# Minibinder design against a bacterial deazaflavin-dependent nitroreductase

The target was a bacterial deazaflavin-dependent oxidoreductase of the nitroreductase family.

Target sequence: MRLAEKYSFNRIFRFLVLKGLAPGYAVIETTGRKTGQPRQVPVANGLRGDTFWVIAEQGRHADWVRNVEAEPAVRVRVGRRWRRGSAELLPDDDWTARFGSCIPRWNKPFIRALGTDPLTIRIDLDPAPSPEGH

Starting binder: SEREKRRKLLKEMMVLSNEFFKKVAEKIEKEMEKAKKKGGKKAEEALKLLKEAKEALKEKAAEKREIARKFAKKNGLEDEFDDFYKNN

Predicted complex (target, then binder):
Amino acid sequence: MRLAEKYSFNRIFRFLVLKGLAPGYAVIETTGRKTGQPRQVPVANGLRGDTFWVIAEQGRHADWVRNVEAEPAVRVRVGRRWRRGSAELLPDDDWTARFGSCIPRWNKPFIRALGTDPLTIRIDLDPAPSPEGH
Amino acid sequence: SEREKRRKLLKEMMVLSNEFFKKVAEKIEKEMEKAKKKGGKKAEEALKLLKEAKEALKEKAAEKREIARKFAKKNGLEDEFDDFYKNN
């Protein structure tokens, strides 16, 4: 997928998520590895306590994953709340163990059918809430 | 059997994606109706984005439908694919 086409689609789909029109999704903000600018992409809502699980269907081919490799500090938005966190790629993790909430229900059969090499990413979120305004 | 597993997987691809995209499209249409009733410049801007979102959703749905079609062809399940989308 070309970068310009990806960002245009992500802008529209992010709008849907933030308006509550794409249930079961969240937004991840990474730092662009080439520009240093924030980049936001929609992902399935894999929040579990203070850990956010993501399955990157295209693995390291996805630009946002490459951004995470260069700068692990991210923000995650679930609902109306942003939380800071640090992302870690887990290439040896069994991504099928994360199938429940980490992949939208409608997309699970596509991932199974395509036989890609998905990559598990664990985001360790800062504890919430912080009463000191962080 | 492998064929039964692939038939079930194809059905899940088609049914679950159709339900999701239809549900999101219905939510977009409801938001568009709200914007039409409200009127004004901000409502017109929201309506433009909602129309673009509806078109982007249609494109994503078509992309997923094509993936399901290729999977059906590869596995000899084209009739099940065709029958599903004739009625949906």

All structures and binding outcomes here were predicted by computer, and none was measured.

## Mutant 1

Changing binder Phe20 to Leu and Leu50 to Val probably left it binding less tightly than the parent (the best design so far, here the starting binder). Phe20 in helix 1 had rested against target Trp106, and Leu50 in helix 2 against target Phe15. Smaller side chains may have weakened these contacts, but the mutant could not be placed reliably on the target. Neither change was kept.

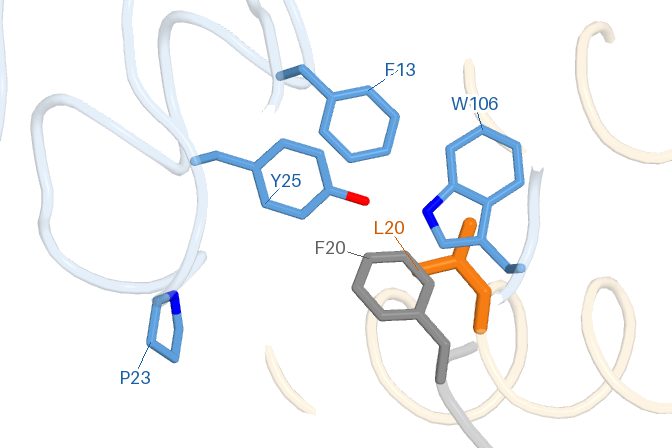
Binder Phe20 to Leu, with the old side chain gray, the new one orange, and target Phe13, Pro23, Tyr25 and Trp106 blue. Only one of the repeated predictions is pictured each time, with dashes for its possible hydrogen bonds; the description keeps to bonds found in a majority of the models.

## Mutant 2

The predicted effect of Met13 to Phe and Lys74 to Arg on binding was strongly negative. Met13 in helix 1 had lain against target Pro109, Phe110 and Ala113, while Lys74 in helix 2 had no stable contact. No dependable complex emerged, perhaps because a rigid ring could not fit where flexible methionine had. The parent stood.

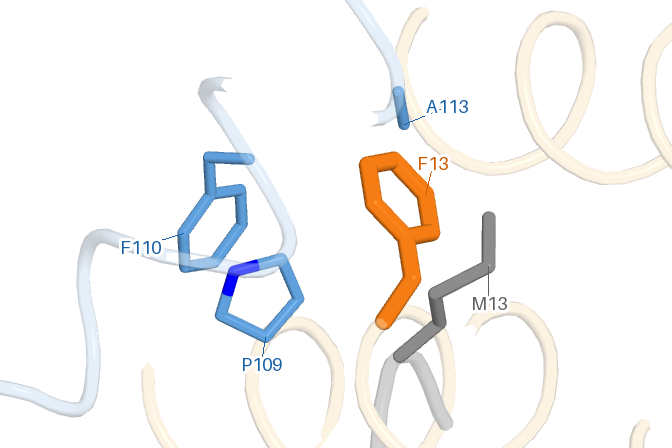
Binder Met13 to Phe beside target Pro109, Phe110 and Ala113.

## Mutant 3

The mutant with Glu12 to Asp and Leu50 to Val showed essentially unchanged predicted binding and was not adopted. In helix 1, the shorter Asp12 still touched target Pro109 but lost the salt bridge to target Arg112. Val50 lost its hold on target Phe15. Both interactions therefore seemed dispensable, pointing to Leu20 as the likelier problem in mutant 1.

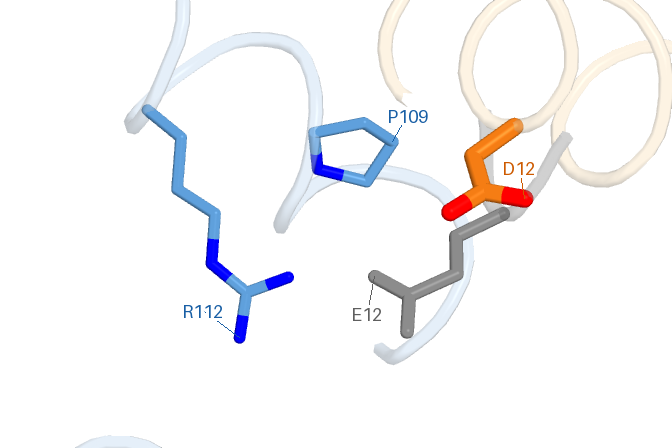
Binder Glu12 to Asp near target Pro109 and Arg112.

## Mutant 4

Introducing Leu9 to Phe and Met13 to Glu gave much looser predicted binding. Leu9 in helix 1 had covered target Pro109, Arg112 and Ala113, next to Met13. The mutant's position on the target was uncertain. A charge on this largely nonpolar patch was plausibly costly, though the bulkier Phe9 may also have contributed. Both changes were dropped.

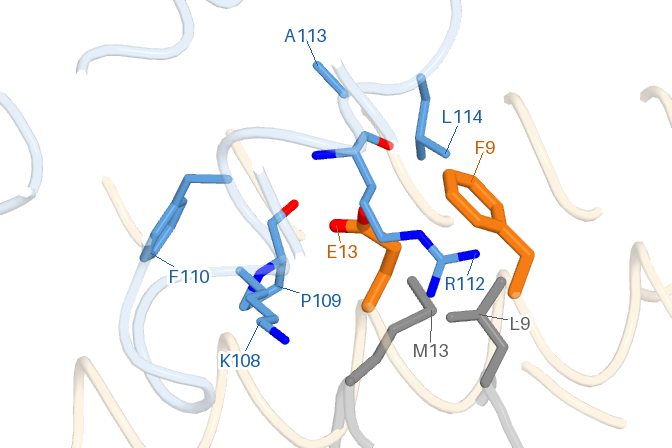
Binder Met13 to Glu and Leu9 to Phe, with target Pro109, Phe110, Arg112 and Ala113.

## Mutant 5

With Phe20 to Tyr and Leu49 to Lys, predicted affinity rose far above the parent's. Tyr20 kept the contact with target Trp106, reached target Pro23 and Tyr25, and hydrogen-bonded to the Pro23 backbone. Lys49 in helix 2 lay against target Phe15, as leucine had. The new contacts suggested that tyrosine's added hydroxyl drove the gain, although it was not tested alone. This mutant became the parent.

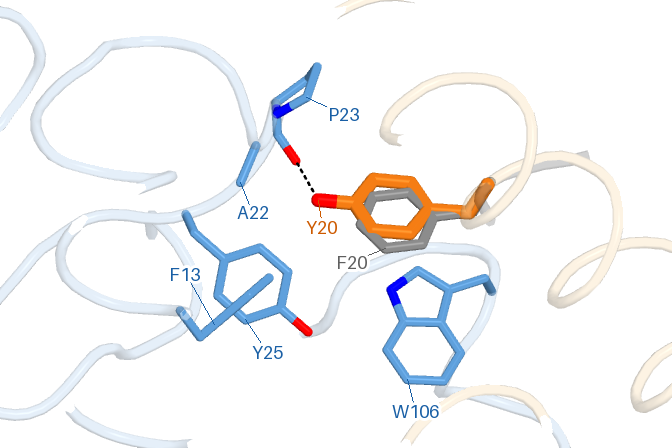
Binder Phe20 to Tyr among target Phe13, Ala22, Pro23, Tyr25 and Trp106.

## Mutant 6

For the binder carrying Tyr20 to Trp and Glu63 to Phe, predicted association was strongly disfavored relative to the parent. Trp20 retained tyrosine's contacts, including the backbone hydrogen bond, and added target Phe13 and Ala22. Position 63 in helix 2, previously without a stable partner, now touched target Met1, and binder Lys64 hydrogen-bonded to target Asn107. These added contacts did not explain the loss. The parent stayed.

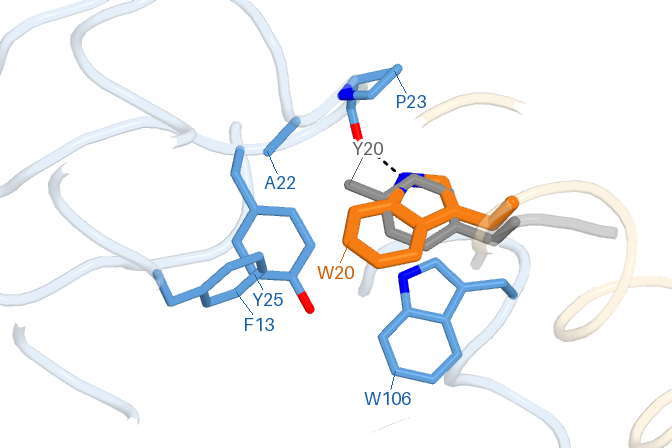
Binder Tyr20 to Trp among target Phe13, Ala22, Pro23, Tyr25 and Trp106.

## Mutant 7

Leu16 to Ile and Ile67 to Leu probably left the binder holding the target less tightly. Position 16 in helix 1 still met target Arg105 and Trp106. In helix 2, Leu67 kept target Phe110 but lost target Leu114, while binder Lys64 again gained a hydrogen bond to target Asn107. Both changes only moved a branch point, so side-chain shape seemed to matter. Neither was retained.

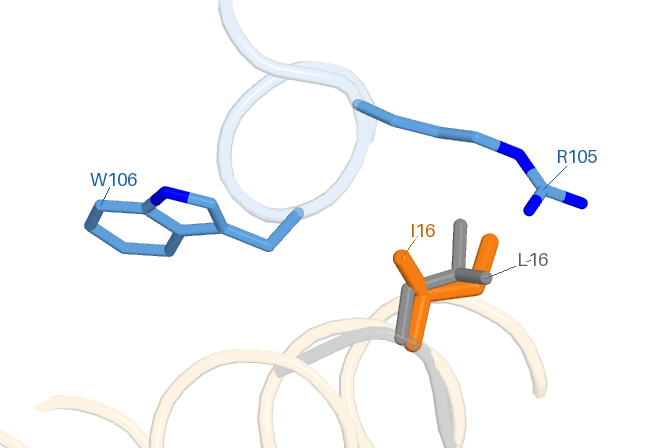
Binder Leu16 to Ile against target Arg105 and Trp106.

## Mutant 8

The computed effect of Ala56 to Leu and Leu57 to Val, both in helix 2, was negative. Leu56 touched target Phe9 and Ile12, just as alanine had, and Val57 grazed target Leu16 where leucine had made no lasting contact. The extra bulk at 56 reached nothing new and may have crowded the interface; valine is also a poorer helix former. The parent remained.

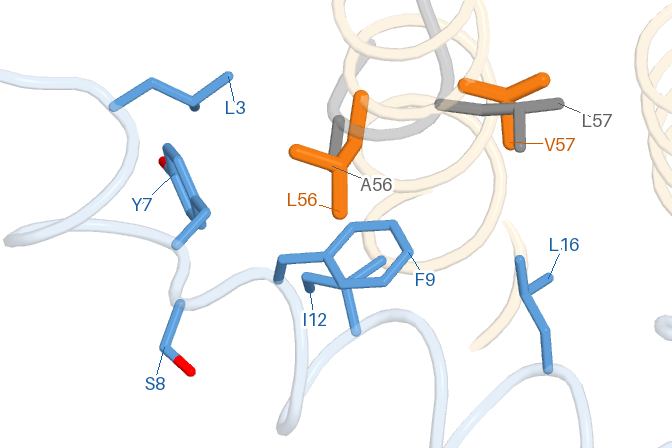
Binder Ala56 to Leu and Leu57 to Val near target Phe9, Ile12 and Leu16.

## Mutant 9

The mutant with Lys27 to Asp and Ala56 to Phe showed sharply reduced predicted binding and was discarded. Lys27 in helix 1 had stretched across target Leu21 and Pro23, whereas the short Asp27 only brushed Leu21. Phe56 still met target Phe9 and Ile12. Elsewhere, binder Glu52 gained a salt bridge to target Arg11, and binder Tyr20 lost target Tyr25. A large ring at 56 may have shifted the binder, though Asp27 could share the blame.

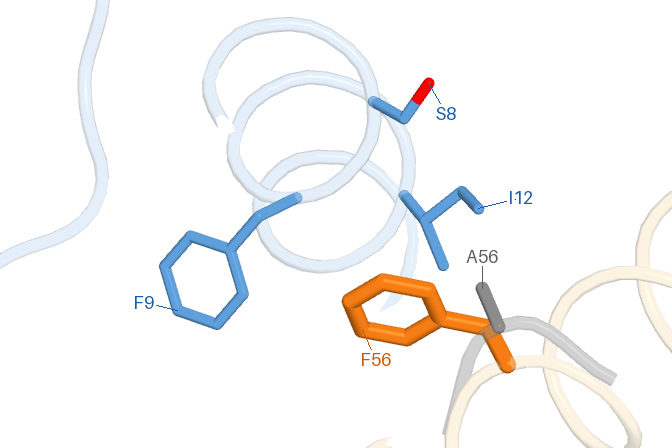
Binder Ala56 to Phe beside target Ser8, Phe9 and Ile12.

## Mutant 10

Introducing Glu12 to Tyr and Leu16 to Ala held predicted binding about steady, so the parent was kept. In this parent, Glu12 had touched only target Pro109. Tyr12 added target Arg105 and Lys108 and hydrogen-bonded to the Arg105 backbone. The small Ala16 lost Arg105 but kept target Trp106. One change may have offset the other.

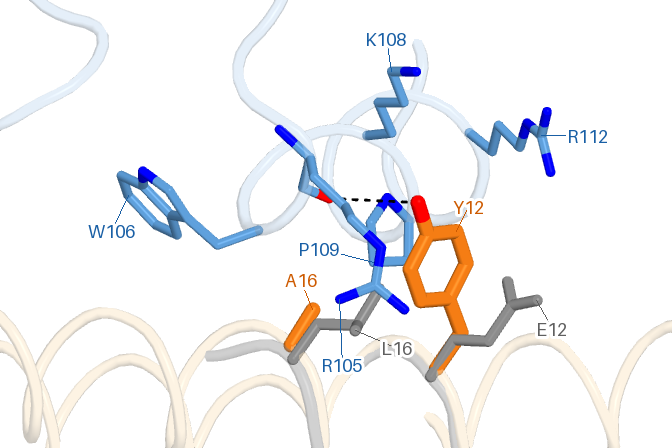
Binder Glu12 to Tyr and Leu16 to Ala, with target Arg105, Trp106, Lys108 and Pro109.

## Mutant 11

With Glu12 to Met and Met13 to Val, predicted affinity sank far below the parent's. Met12 stayed on target Pro109, while Val13 kept target Pro109 and Phe110 but lost Ala113. Binder Leu9, Leu16 and Tyr20 also lost target Arg112, Arg105 and Trp106, respectively. Since position 12 had tolerated other residues, the short, branched valine was the likelier cause of this loosening along helix 1. Neither change was kept.

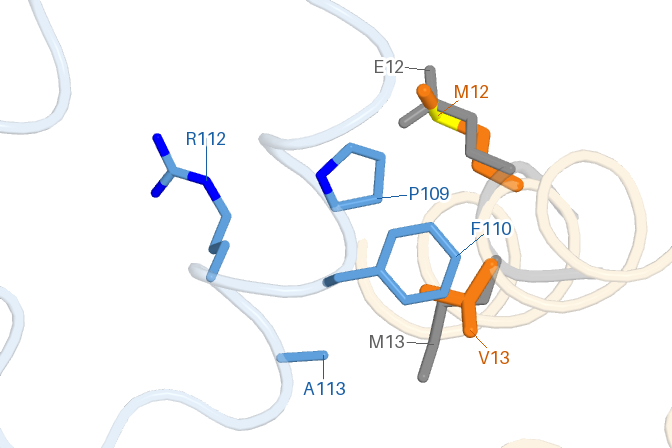
Binder Met13 to Val and Glu12 to Met, with target Pro109, Phe110, Arg112 and Ala113.

## Mutant 12

For the binder carrying Tyr20 to Glu and Phe71 to Leu, modelled association was heavily disfavored. Glutamate removed the ring that had met target Pro23, Tyr25 and Trp106, and it could not donate a hydrogen bond to the backbone. Phe71 in helix 2 had rested on target Ala113. With no reliable complex to inspect, either loss could have mattered. The parent stood.

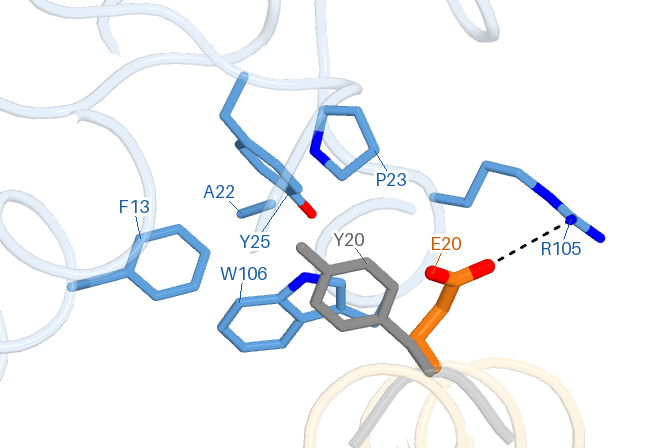
Binder Tyr20 to Glu near target Pro23, Tyr25, Arg105 and Trp106.

## Mutant 13

Ser17 to Ile and Tyr20 to Val probably left the binder binding far less tightly. Ser17 in helix 1 had sat against target Phe110, where isoleucine may have been too large, and valine offered neither tyrosine's ring nor its hydroxyl. As with leucine and glutamate at 20, the binding arrangement was uncertain. Both changes were dropped.

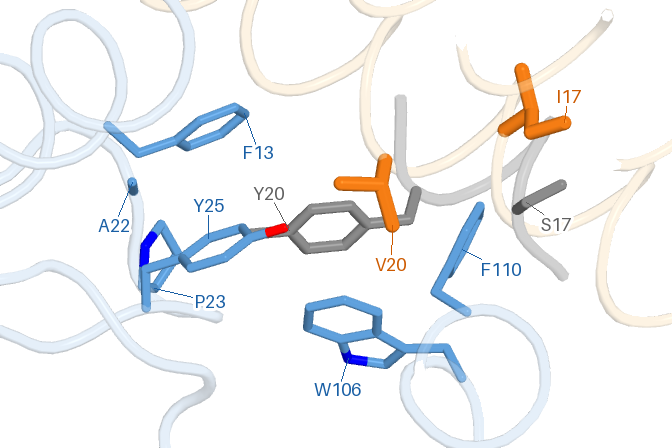
Binder Tyr20 to Val and Ser17 to Ile, with target Pro23, Tyr25, Trp106 and Phe110.

## Mutant 14

The predicted effect of Lys64 to Val and Glu78 to Asp was positive. Val64 in helix 2 touched target Trp106 and Phe110, as lysine had, and binder Glu12 regained its salt bridge to target Arg112. Position 78 in helix 3 had no stable target contact before or after. A compact, uncharged side chain plausibly suited these aromatic rings better, though Val64 was not tested alone. This mutant became the parent.

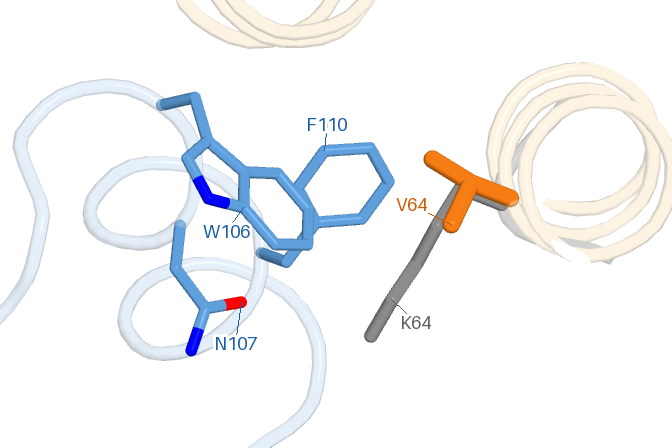
Binder Lys64 to Val beside target Trp106, Asn107 and Phe110.

## Mutant 15

The mutant with Met13 to Trp and Val24 to Trp showed greatly reduced predicted binding and was rejected. Met13 had lain on target Pro109 and Phe110, and Val24, also in helix 1, had skimmed target Leu16, Leu21, Ala22 and Pro23. No trustworthy complex was obtained. Either site may have lacked room for tryptophan.

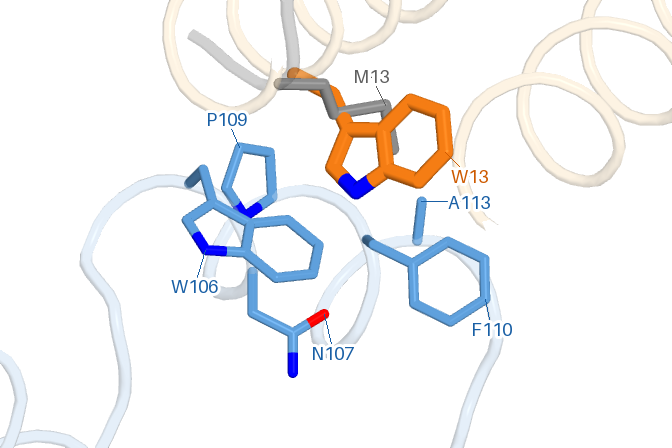
Binder Met13 to Trp near target Trp106, Pro109, Phe110 and Ala113.

## Mutant 16

Introducing Ala53 to Phe and Phe71 to Ile gave looser predicted binding. In helix 2, Phe53 kept target Leu16 but traded target Phe15 for Ile12, and Ile71 only grazed target Ala113. Binder Tyr20 lost target Trp106 and gained Phe13 and Ala22, while binder Glu12 and Leu16 lost target Arg112 and Arg105, respectively. The bulk at 53 may have displaced the binder. The parent stayed.

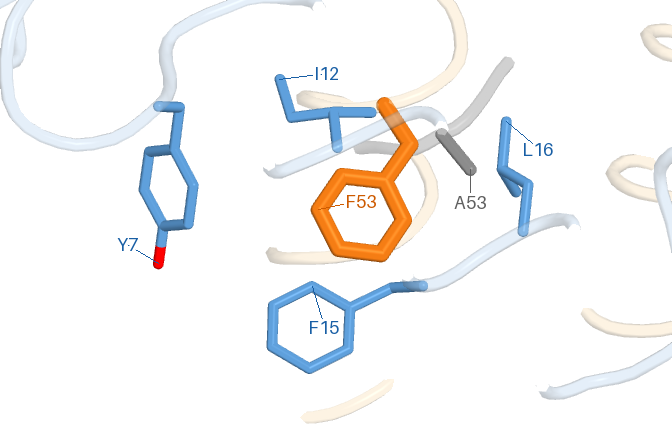
Binder Ala53 to Phe among target Tyr7, Ile12, Phe15 and Leu16.

## Mutant 17

With Phe21 to Trp and Ala46 to Leu, affinity probably rose above the parent's. Trp21 in helix 1 met target Trp106 as phenylalanine had, but with a broader ring. Leu46 in helix 2 reached target Phe15, which alanine had not stably touched. Either could have helped by covering more hydrophobic surface. This mutant became the parent.

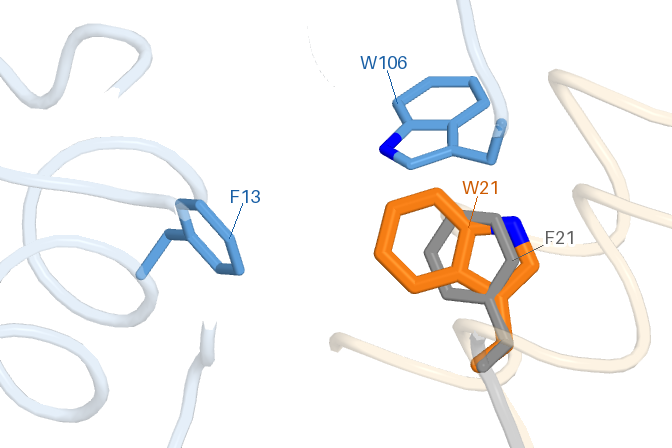
Binder Phe21 to Trp beside target Phe13 and Trp106.

## Mutant 18

For the binder carrying Lys23 to Glu and Asp83 to Glu, predicted association was on par with the parent. Position 23 in helix 1 only brushed target Pro23 with either charge, and position 83 in helix 3 had no stable contact in either form. Both seemed too peripheral to matter, and neither change was adopted.

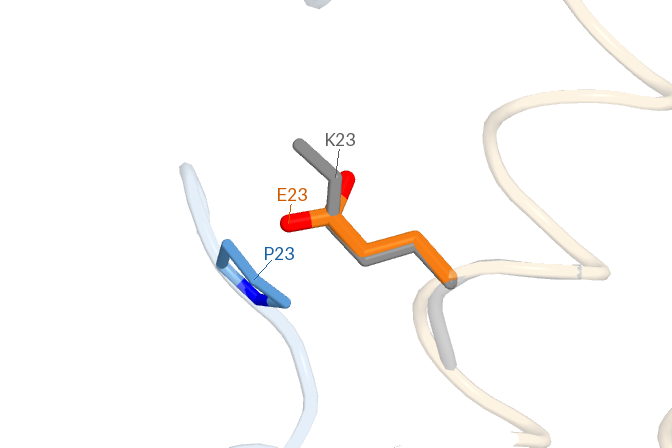
Binder Lys23 to Glu near target Pro23.

## Mutant 19

Glu31 to Gly and Lys49 to Arg probably left the binder binding about as tightly. Gly31 in helix 1 lost glutamate's contact with target Leu21, while binder Lys23 settled against target Pro23. Arg49 lay on target Phe15 as lysine had, suggesting that either long, basic side chain could serve. The parent was kept.

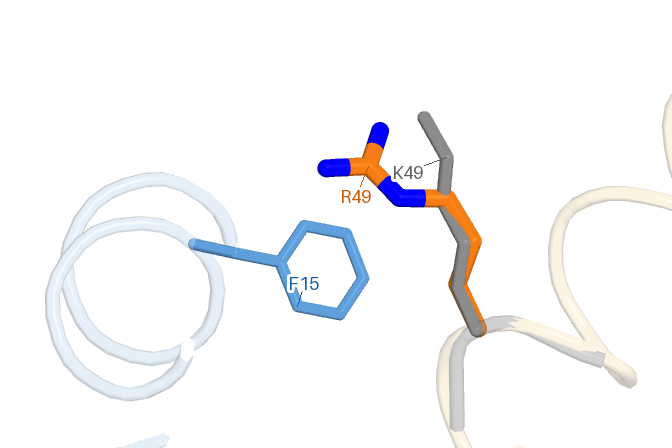
Binder Lys49 to Arg against target Phe15.

## Final design and what the target favors

Mutant 17 was the best overall, with a confidently modelled interface and far stronger predicted binding than the start. It carried Phe20 to Tyr, Phe21 to Trp, Ala46 to Leu, Leu49 to Lys, Lys64 to Val and Glu78 to Asp.

Final binder: SEREKRRKLLKEMMVLSNEYWKKVAEKIEKEMEKAKKKGGKKAEELLKKLKEAKEALKEKAAEVREIARKFAKKNGLDDEFDDFYKNN

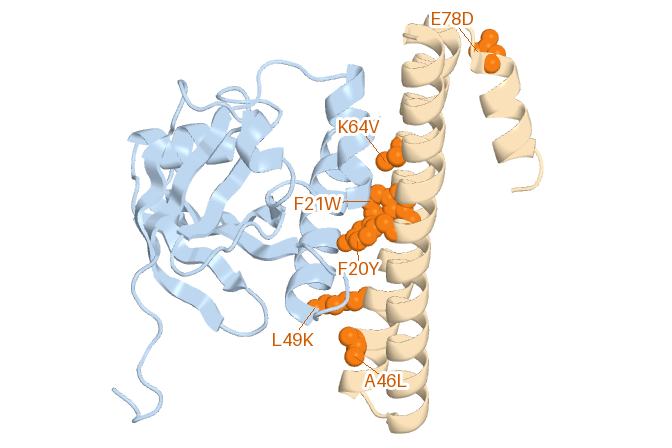
The final complex, with the target pale blue, the binder pale orange and side chains that differ from the start as orange spheres.

The predictions favored a largely hydrophobic face on binder helices 1 and 2, although paired changes left individual contributions uncertain. Tyr20 appeared central, with its ring against target Trp106 and a hydrogen bond to the target Pro23 backbone. Trp21 and the compact Val64 also met Trp106. Leu9, the flexible Met13, Ile67 and Phe71 covered the target helix from Pro109 to Ala113. On the other target helix, the predictions favored Leu46 and Lys or Arg at 49 against Phe15, with small alanines at 53 and 56. Binder positions 12, 23, 31, 50 and 83 seemed more forgiving.

The predictions argued against replacing Tyr20, even with tryptophan, against aromatic, charged or short branched residues at 13, and against bulky side chains at 53 or 56.